The surface covered by the binder was the edge of a β-sheet, together with the neighbouring sheet face and loops, on a DUF6294 domain-containing protein from Nocardia. All structures and outcomes described here were computed, and none was measured in an assay.

Target sequence: MAVSLLRILSRSAAAAALLASAVAGAGAVAHADVPDKVFTWNHDIHSGDCTMFAGATWHVRYDGVAWFDGVVTSGDDNDAWLMHAQLIGANGKYLGNLIAQQPGVDDIGRFVKNLPDSSRREPWHADATYFLGDRGASGVSVVFEQLEGINLQSHC

Starting binder, a 79-residue minibinder: SPMLNRPLTEEELEELKELARRFFEERGLKAKVKVLDDGRQFEFTFSRRLTPEEIERFREAFELFLEKLEEFFEEKQRQ

This is the structural model for those sequences.
Amino acid sequence: MAVSLLRILSRSAAAAALLASAVAGAGAVAHADVPDKVFTWNHDIHSGDCTMFAGATWHVRYDGVAWFDGVVTSGDDNDAWLMHAQLIGANGKYLGNLIAQQPGVDDIGRFVKNLPDSSRREPWHADATYFLGDRGASGVSVVFEQLEGINLQSHC
Amino acid sequence: SPMLNRPLTEEELEELKELARRFFEERGLKAKVKVLDDGRQFEFTFSRRLTPEEIERFREAFELFLEKLEEFFEEKQRQ
């Protein structure tokens, strides 16, 4: 378990040297020290024949930028992992979805990783944004202020 | 599959939260930690915005932390 995550995170970190998408015009200049929120899953997540290995991570910045790193595999060749990620506040309040940066899909909240070879464990880095909503009491997005969890919905 | 044959108790959840907080603090990553989904997820809120170097340090630390988690759950499974 942990060994797989170590290799995966290290490889994802190297691949994640990709530039994160920037959301212009976030209006949080007064709070330059607002901390990031990082959500991790410390167990395998199964959907059908597919596995997302423990160590999957969503990083969420206060300014509408987010990204995923994880490692996935399928039980059959030529499959795909599909994921939605819901931002969740207190008492399960739905705050919105993370938005994939891949145009041309009907569902902008759907993250897709193609898995052509079931014998491989595939690192998956995905860039995302989210709708900031109104300014909260601390001067940053109410969505970020209220964020207390991420609900992953998966289909493979 | 579940990490234990049973839910964690409130005491065990608090123990796990403190384990995570201390582990990352010892590595220069001071965070507020929430334990979610009966110990299957964590939320880390760091005391400041992470630099790219700190993000990499977090990744490295989390890899080691998963070994600690494995030990924690193995111990609880035997109780």

The binder's second strand paired with the target's edge strand through backbone hydrogen bonds to V38, T40 and N42, while its second helix lay against the sheet. Each step below tested one or two substitutions on the baseline, meaning the best design up to that point.

The first step was R49F, in the binder loop after the second strand, where the arginine sat near the like charge of target R61. Of the two designs, the baseline was predicted to be the far better binder. The variant could not be placed reliably on the target, so its contacts offered no explanation. Removing an apparent repulsion was not enough.

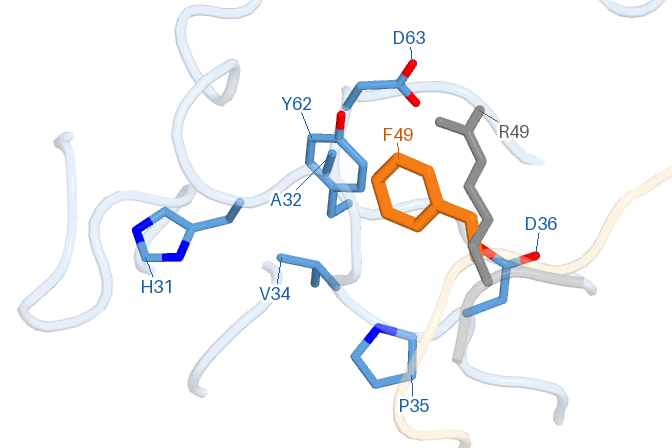
R49F overlaid on the earlier pose near target V34, P35, D36 and D63, with the old side chain gray, the new one orange and target residues blue. Dashes in these pictures mark polar contacts in a single prediction; a bond that most other predictions lack is treated as absent in the text.

L36F changed a leucine in the binder's first strand that rested against target F39. The variant's modelled binding was weaker than the baseline's. The phenylalanine lost F39 and only grazed target E148, suggesting that the rigid ring fitted this spot poorly.

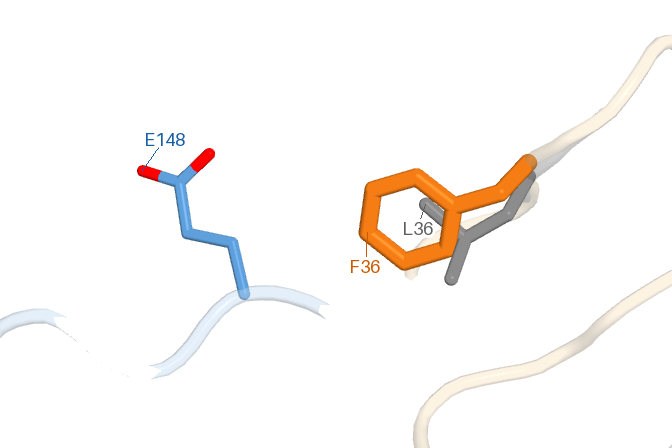
L36F near target E148, with the old binder overlaid on the new pose.

Next came R40S with S47A. Binder R40, at the start of the second strand, made backbone hydrogen bonds to target N42 and H43 and leaned on H43; loop residue S47 just brushed target D33 and P35. The predicted outcome was a large improvement, and the pair entered the baseline. S40 kept the N42 pairing and H43 packing, A47 remained marginal, and binder L66 left N42. These contacts did not explain the gain, and this step could not divide the credit.

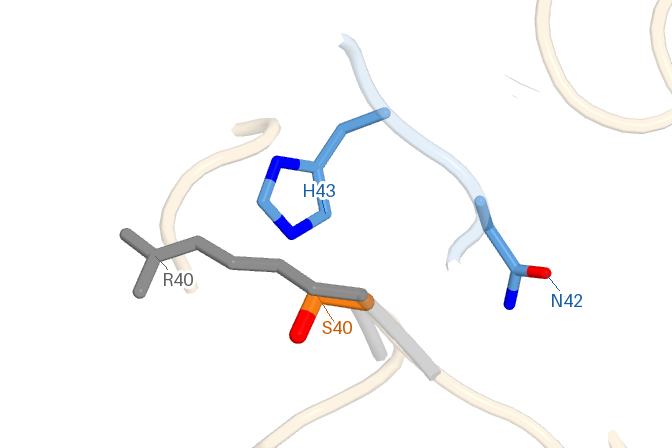
R40S beside target N42 and H43.

P2N and S40R altered a proline near the binder's N-terminus, which had no stable target contact, and the serine beside target N42 and H43. In silico, the pair lowered affinity. N2 hydrogen-bonded to the N42 backbone and R40 recovered its bond to H43, but binder M3 lost both of those target residues. The long arginine may have displaced the N-terminal segment, although replacing the proline could also have done so.

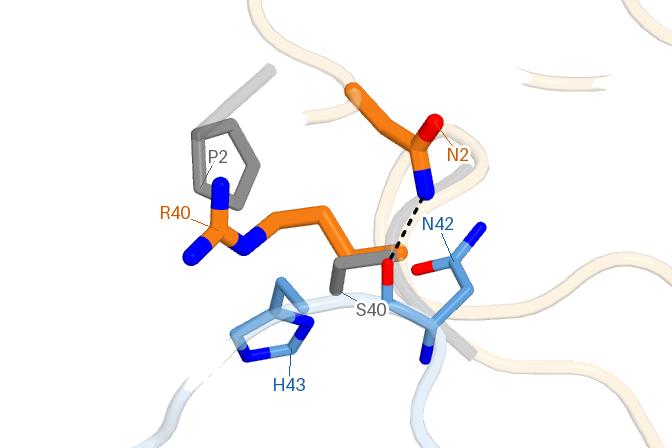
S40R and P2N with target N42 and H43.

S40Q changed only that serine, which paired with target N42 and packed against H43. The baseline was again the better predicted binder. Glutamine kept those contacts and added a backbone bond to H43, and binder R49 gained a salt bridge to target D63. Since extra contacts did not help, the likeliest reading was that position 40 suited a short side chain.

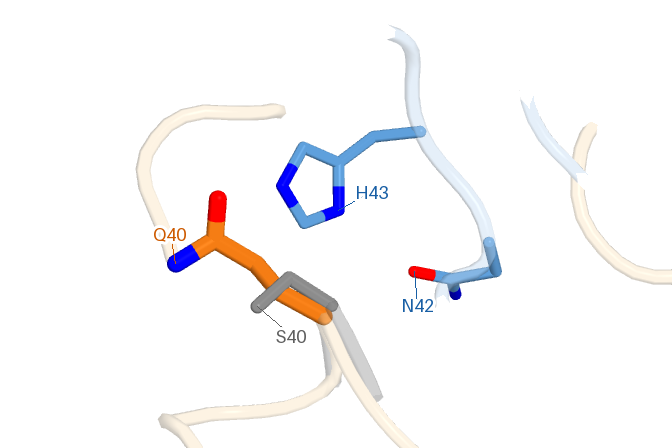
S40Q beside target N42 and H43.

L50S replaced a binder loop leucine whose backbone hydrogen-bonded to target D36. This variant's computed binding was stronger, and it became the baseline. Serine kept the backbone bond and added a side-chain bond to D36, while binder S40 gained another bond to N42. A hydroxyl plausibly suited the neighbouring aspartate better than leucine had.

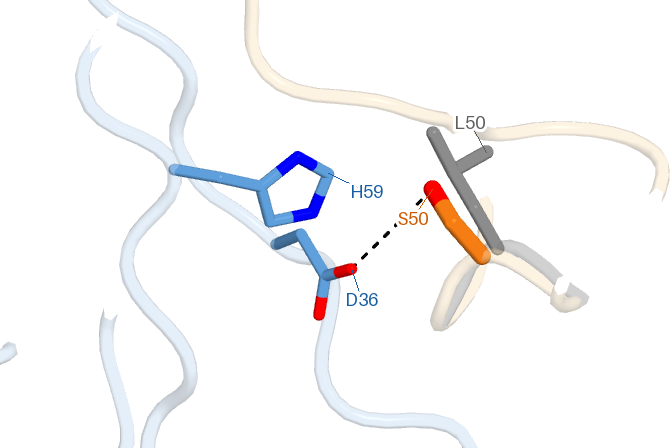
L50S near target D36 and H59, with the old binder overlaid on the new pose.

S40Q was then combined with E56Q. Binder S40 now bonded through its backbone to target N42 and H43, whereas E56, in the second helix, had no lasting contact. The modelled result was a large loss. Q40 lacked the extra N42 bond, and Q56 still made no stable contact. This agreed with the earlier glutamine result, though the lost helix charge may have contributed.

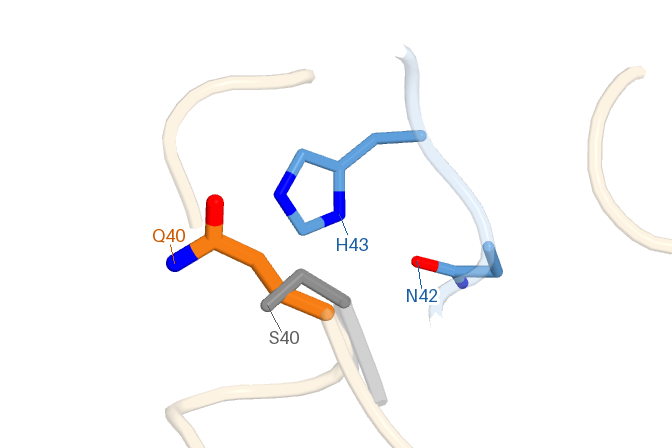
S40Q, from the pair with E56Q, beside target N42 and H43.

E43L changed a glutamate in the middle of the binder's second strand that lay against target F39. The calculation pointed to higher affinity, and the substitution was carried forward. Leucine packed against target K37, F39 and E148. Binder K34 also formed a salt bridge with E148, and R49 paired with the backbone of target V34. Probably leucine covered the aromatic ring better while removing a negative charge near E148.

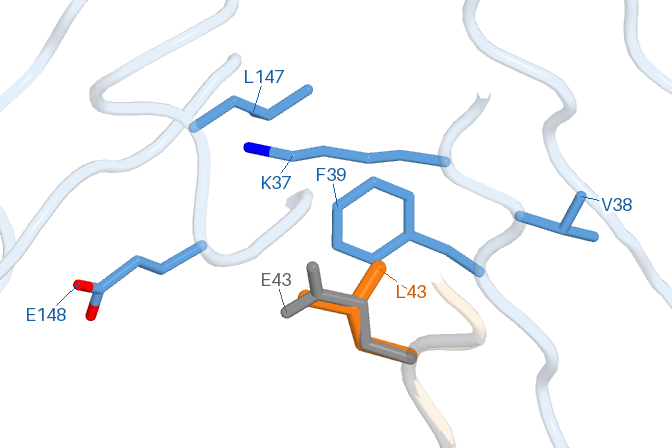
L43 replacing glutamate among target K37, F39 and E148.

S40A and Q41N shortened or simplified adjacent binder strand residues, the serine at target N42 and H43 and the glutamine against target W41. Neither design was predicted to bind appreciably better, so the baseline stayed. Both new residues preserved the old contacts, suggesting that smallness mattered more than the hydroxyl at position 40.

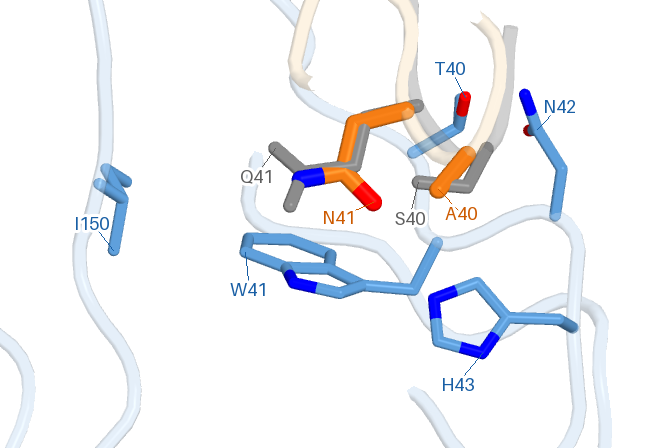
S40A and Q41N near target W41, N42 and H43.

F42T replaced a binder strand phenylalanine that paired with target T40 and packed against N42. Modelled binding was far weaker than the baseline's. Threonine retained the pairing and hydrogen-bonded to N42, but the packing disappeared, as did binder L36's contact with F39. A small polar group apparently could not fill the space left by the ring.

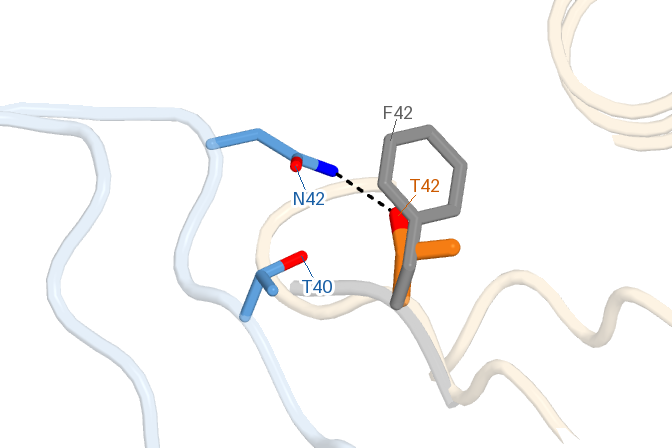
F42T near target T40 and N42, with the old binder overlaid on the new pose.

G39N added a side chain in the turn before the binder's second strand, where glycine's backbone bonded to target N42. The predicted effect was a large loss. That bond survived, but binder S40 and F42 each lost a hydrogen bond, and M3 left target H43. Glycine tolerates backbone angles that other residues resist, so the turn may have shifted.

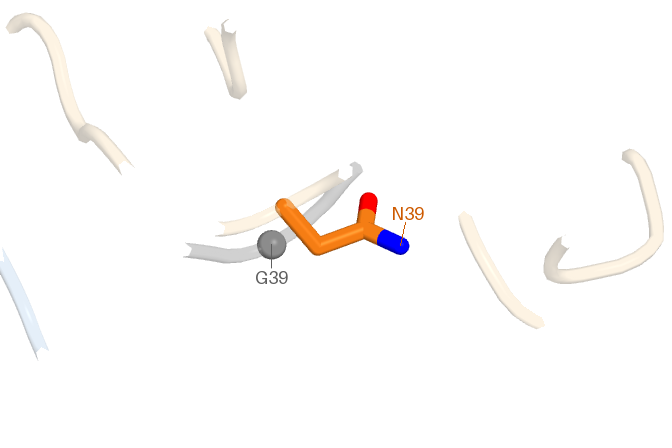
G39N, with no target residue close enough to be drawn.

L43V and S50N changed the binder leucine spanning target K37, F39 and E148 and the serine bonded to target D36. In silico, affinity fell sharply. Valine reached only F39, and asparagine lost both D36 bonds, merely skimming D36 and H59. Either change could have been responsible, since both sites gave up contacts.

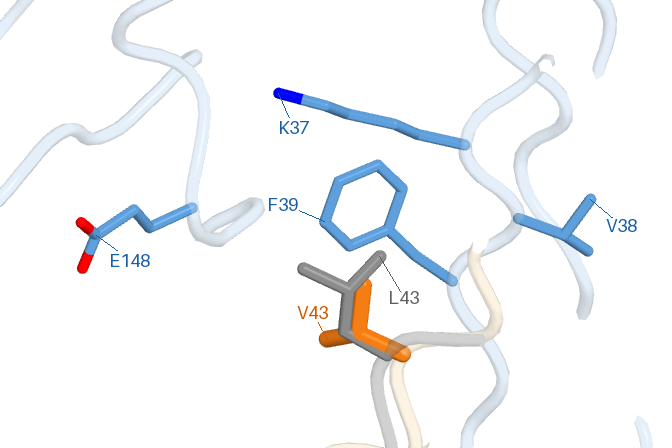
L43V near target K37, F39 and E148.

L36K came with F46M. Binder L36 rested on target F39, while F46, at the end of the second strand, paired with target D36 and covered V38. The two designs were predicted to bind about equally, and the baseline was retained. K36 had no persistent contact, M46 kept the pairing and packed on D36 and V38, and binder S40 lost its N42 bonds. Methionine seemed an adequate hydrophobic substitute, though opposing effects may have cancelled.

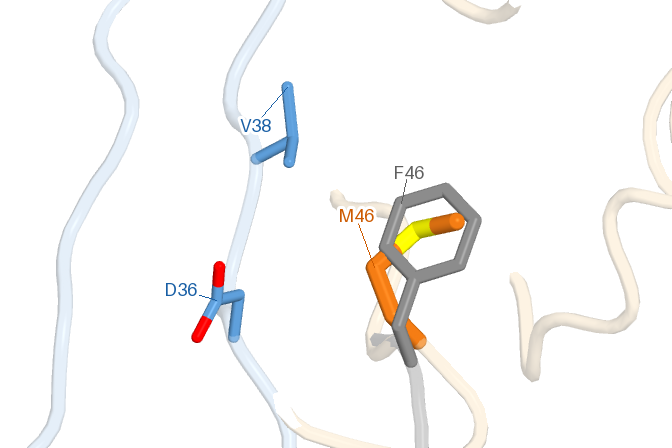
F46M beside target D36 and V38.

S50M replaced the binder loop serine that made two hydrogen bonds to target D36. Computed binding was on par with the baseline, which stayed. Methionine kept the backbone bond and lay against D36 and H59. That packing may have offset the missing hydroxyl, so a polar side chain was not essential here.

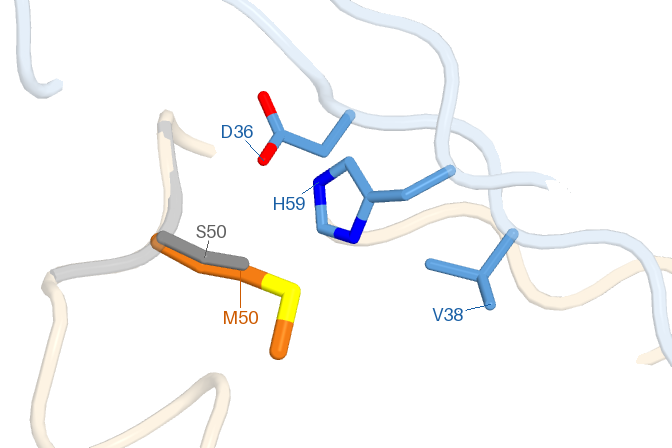
S50M near target D36, V38 and H59.

K34E reversed the charge of the lysine in the binder's first strand that formed a salt bridge with target E148. The predicted outcome was essentially no change, and lysine was retained. E34 made no stable contact, implying that the bridge had contributed little, as is common for ion pairs exposed to water.

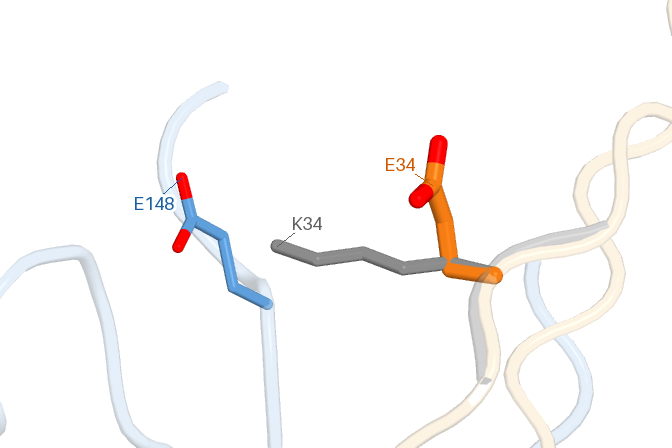
K34E near target E148.

F46Q was paired with R49F. Binder F46 paired with target D36 and covered V38; R49 paired with target V34 and lay near R61. The calculation indicated much lower affinity and found no dependable binding arrangement. R49F alone had behaved similarly, so the effect of glutamine could not be judged.

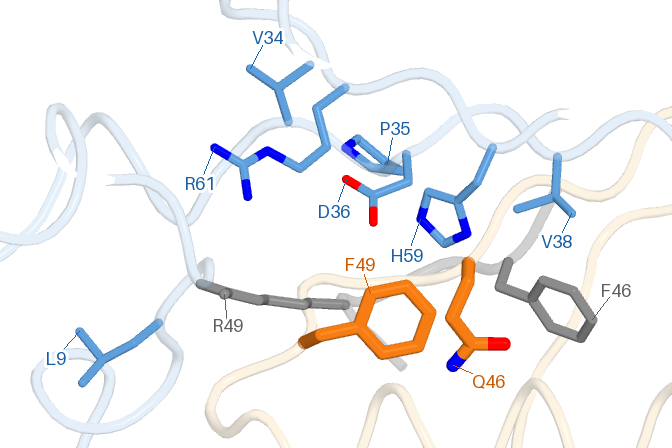
F46Q and R49F near target V34, D36, V38 and R61.

Q41L put a hydrophobic side chain on the binder strand where glutamine lay against target W41. The baseline was the better binder in the prediction. Leucine touched target F39, T40 and W41, but binder S40 and F42 each lost a backbone hydrogen bond and F44 stopped packing on T40. The added packing may have distorted the strand pairing.

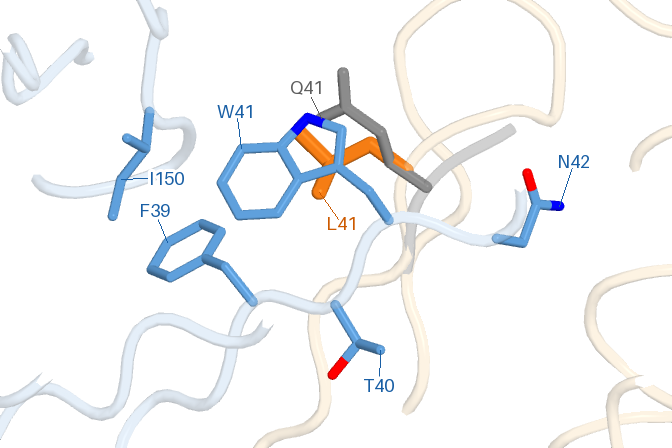
Q41L among target F39, T40 and W41.

The best design overall carried R40S, E43L, S47A and L50S. It was predicted to bind far better than the starting design, with a confidently modelled interface.

Final sequence: SPMLNRPLTEEELEELKELARRFFEERGLKAKVKVLDDGSQFLFTFARRSTPEEIERFREAFELFLEKLEEFFEEKQRQ

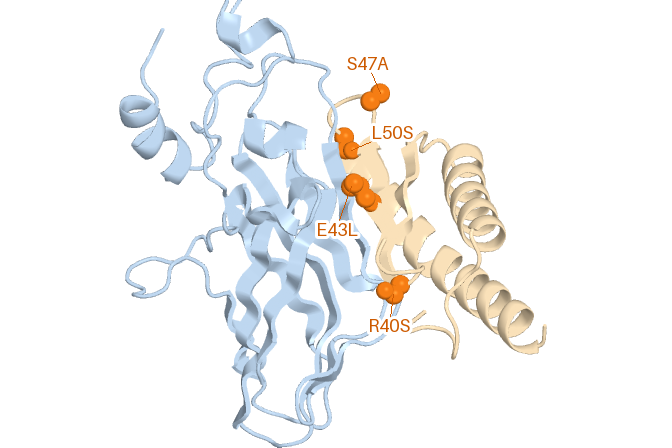
The final complex, with the target pale blue, the binder pale orange and the side chains that differ from the start as orange spheres.

For this target, the predictions favor a binder strand running from position 40 to 46, paired with the target backbone at N42, T40, V38 and D36. They favor glycine in the turn at binder position 39, a small residue at 40, a polar amide at 41, phenylalanine at 42, and leucine at 43 across target K37, F39 and E148. Binder F44 and a large hydrophobic residue at 46 covered target T40 and V38. In the following loop, arginine was preferred to phenylalanine at 49, and serine or methionine suited 50, beside target D36. The binder helix supplied hydrophobic packing through I55, F58, F62, L66 and L69, although these positions were never varied.

The predictions argue against long side chains at binder position 40, phenylalanine at 36 or 49, asparagine at 39, leucine at 41 and threonine at 42. The salt bridge to target E148 appeared dispensable, and extra contacts were no guarantee of better predicted binding, particularly when the strand's backbone hydrogen bonds were lost in exchange.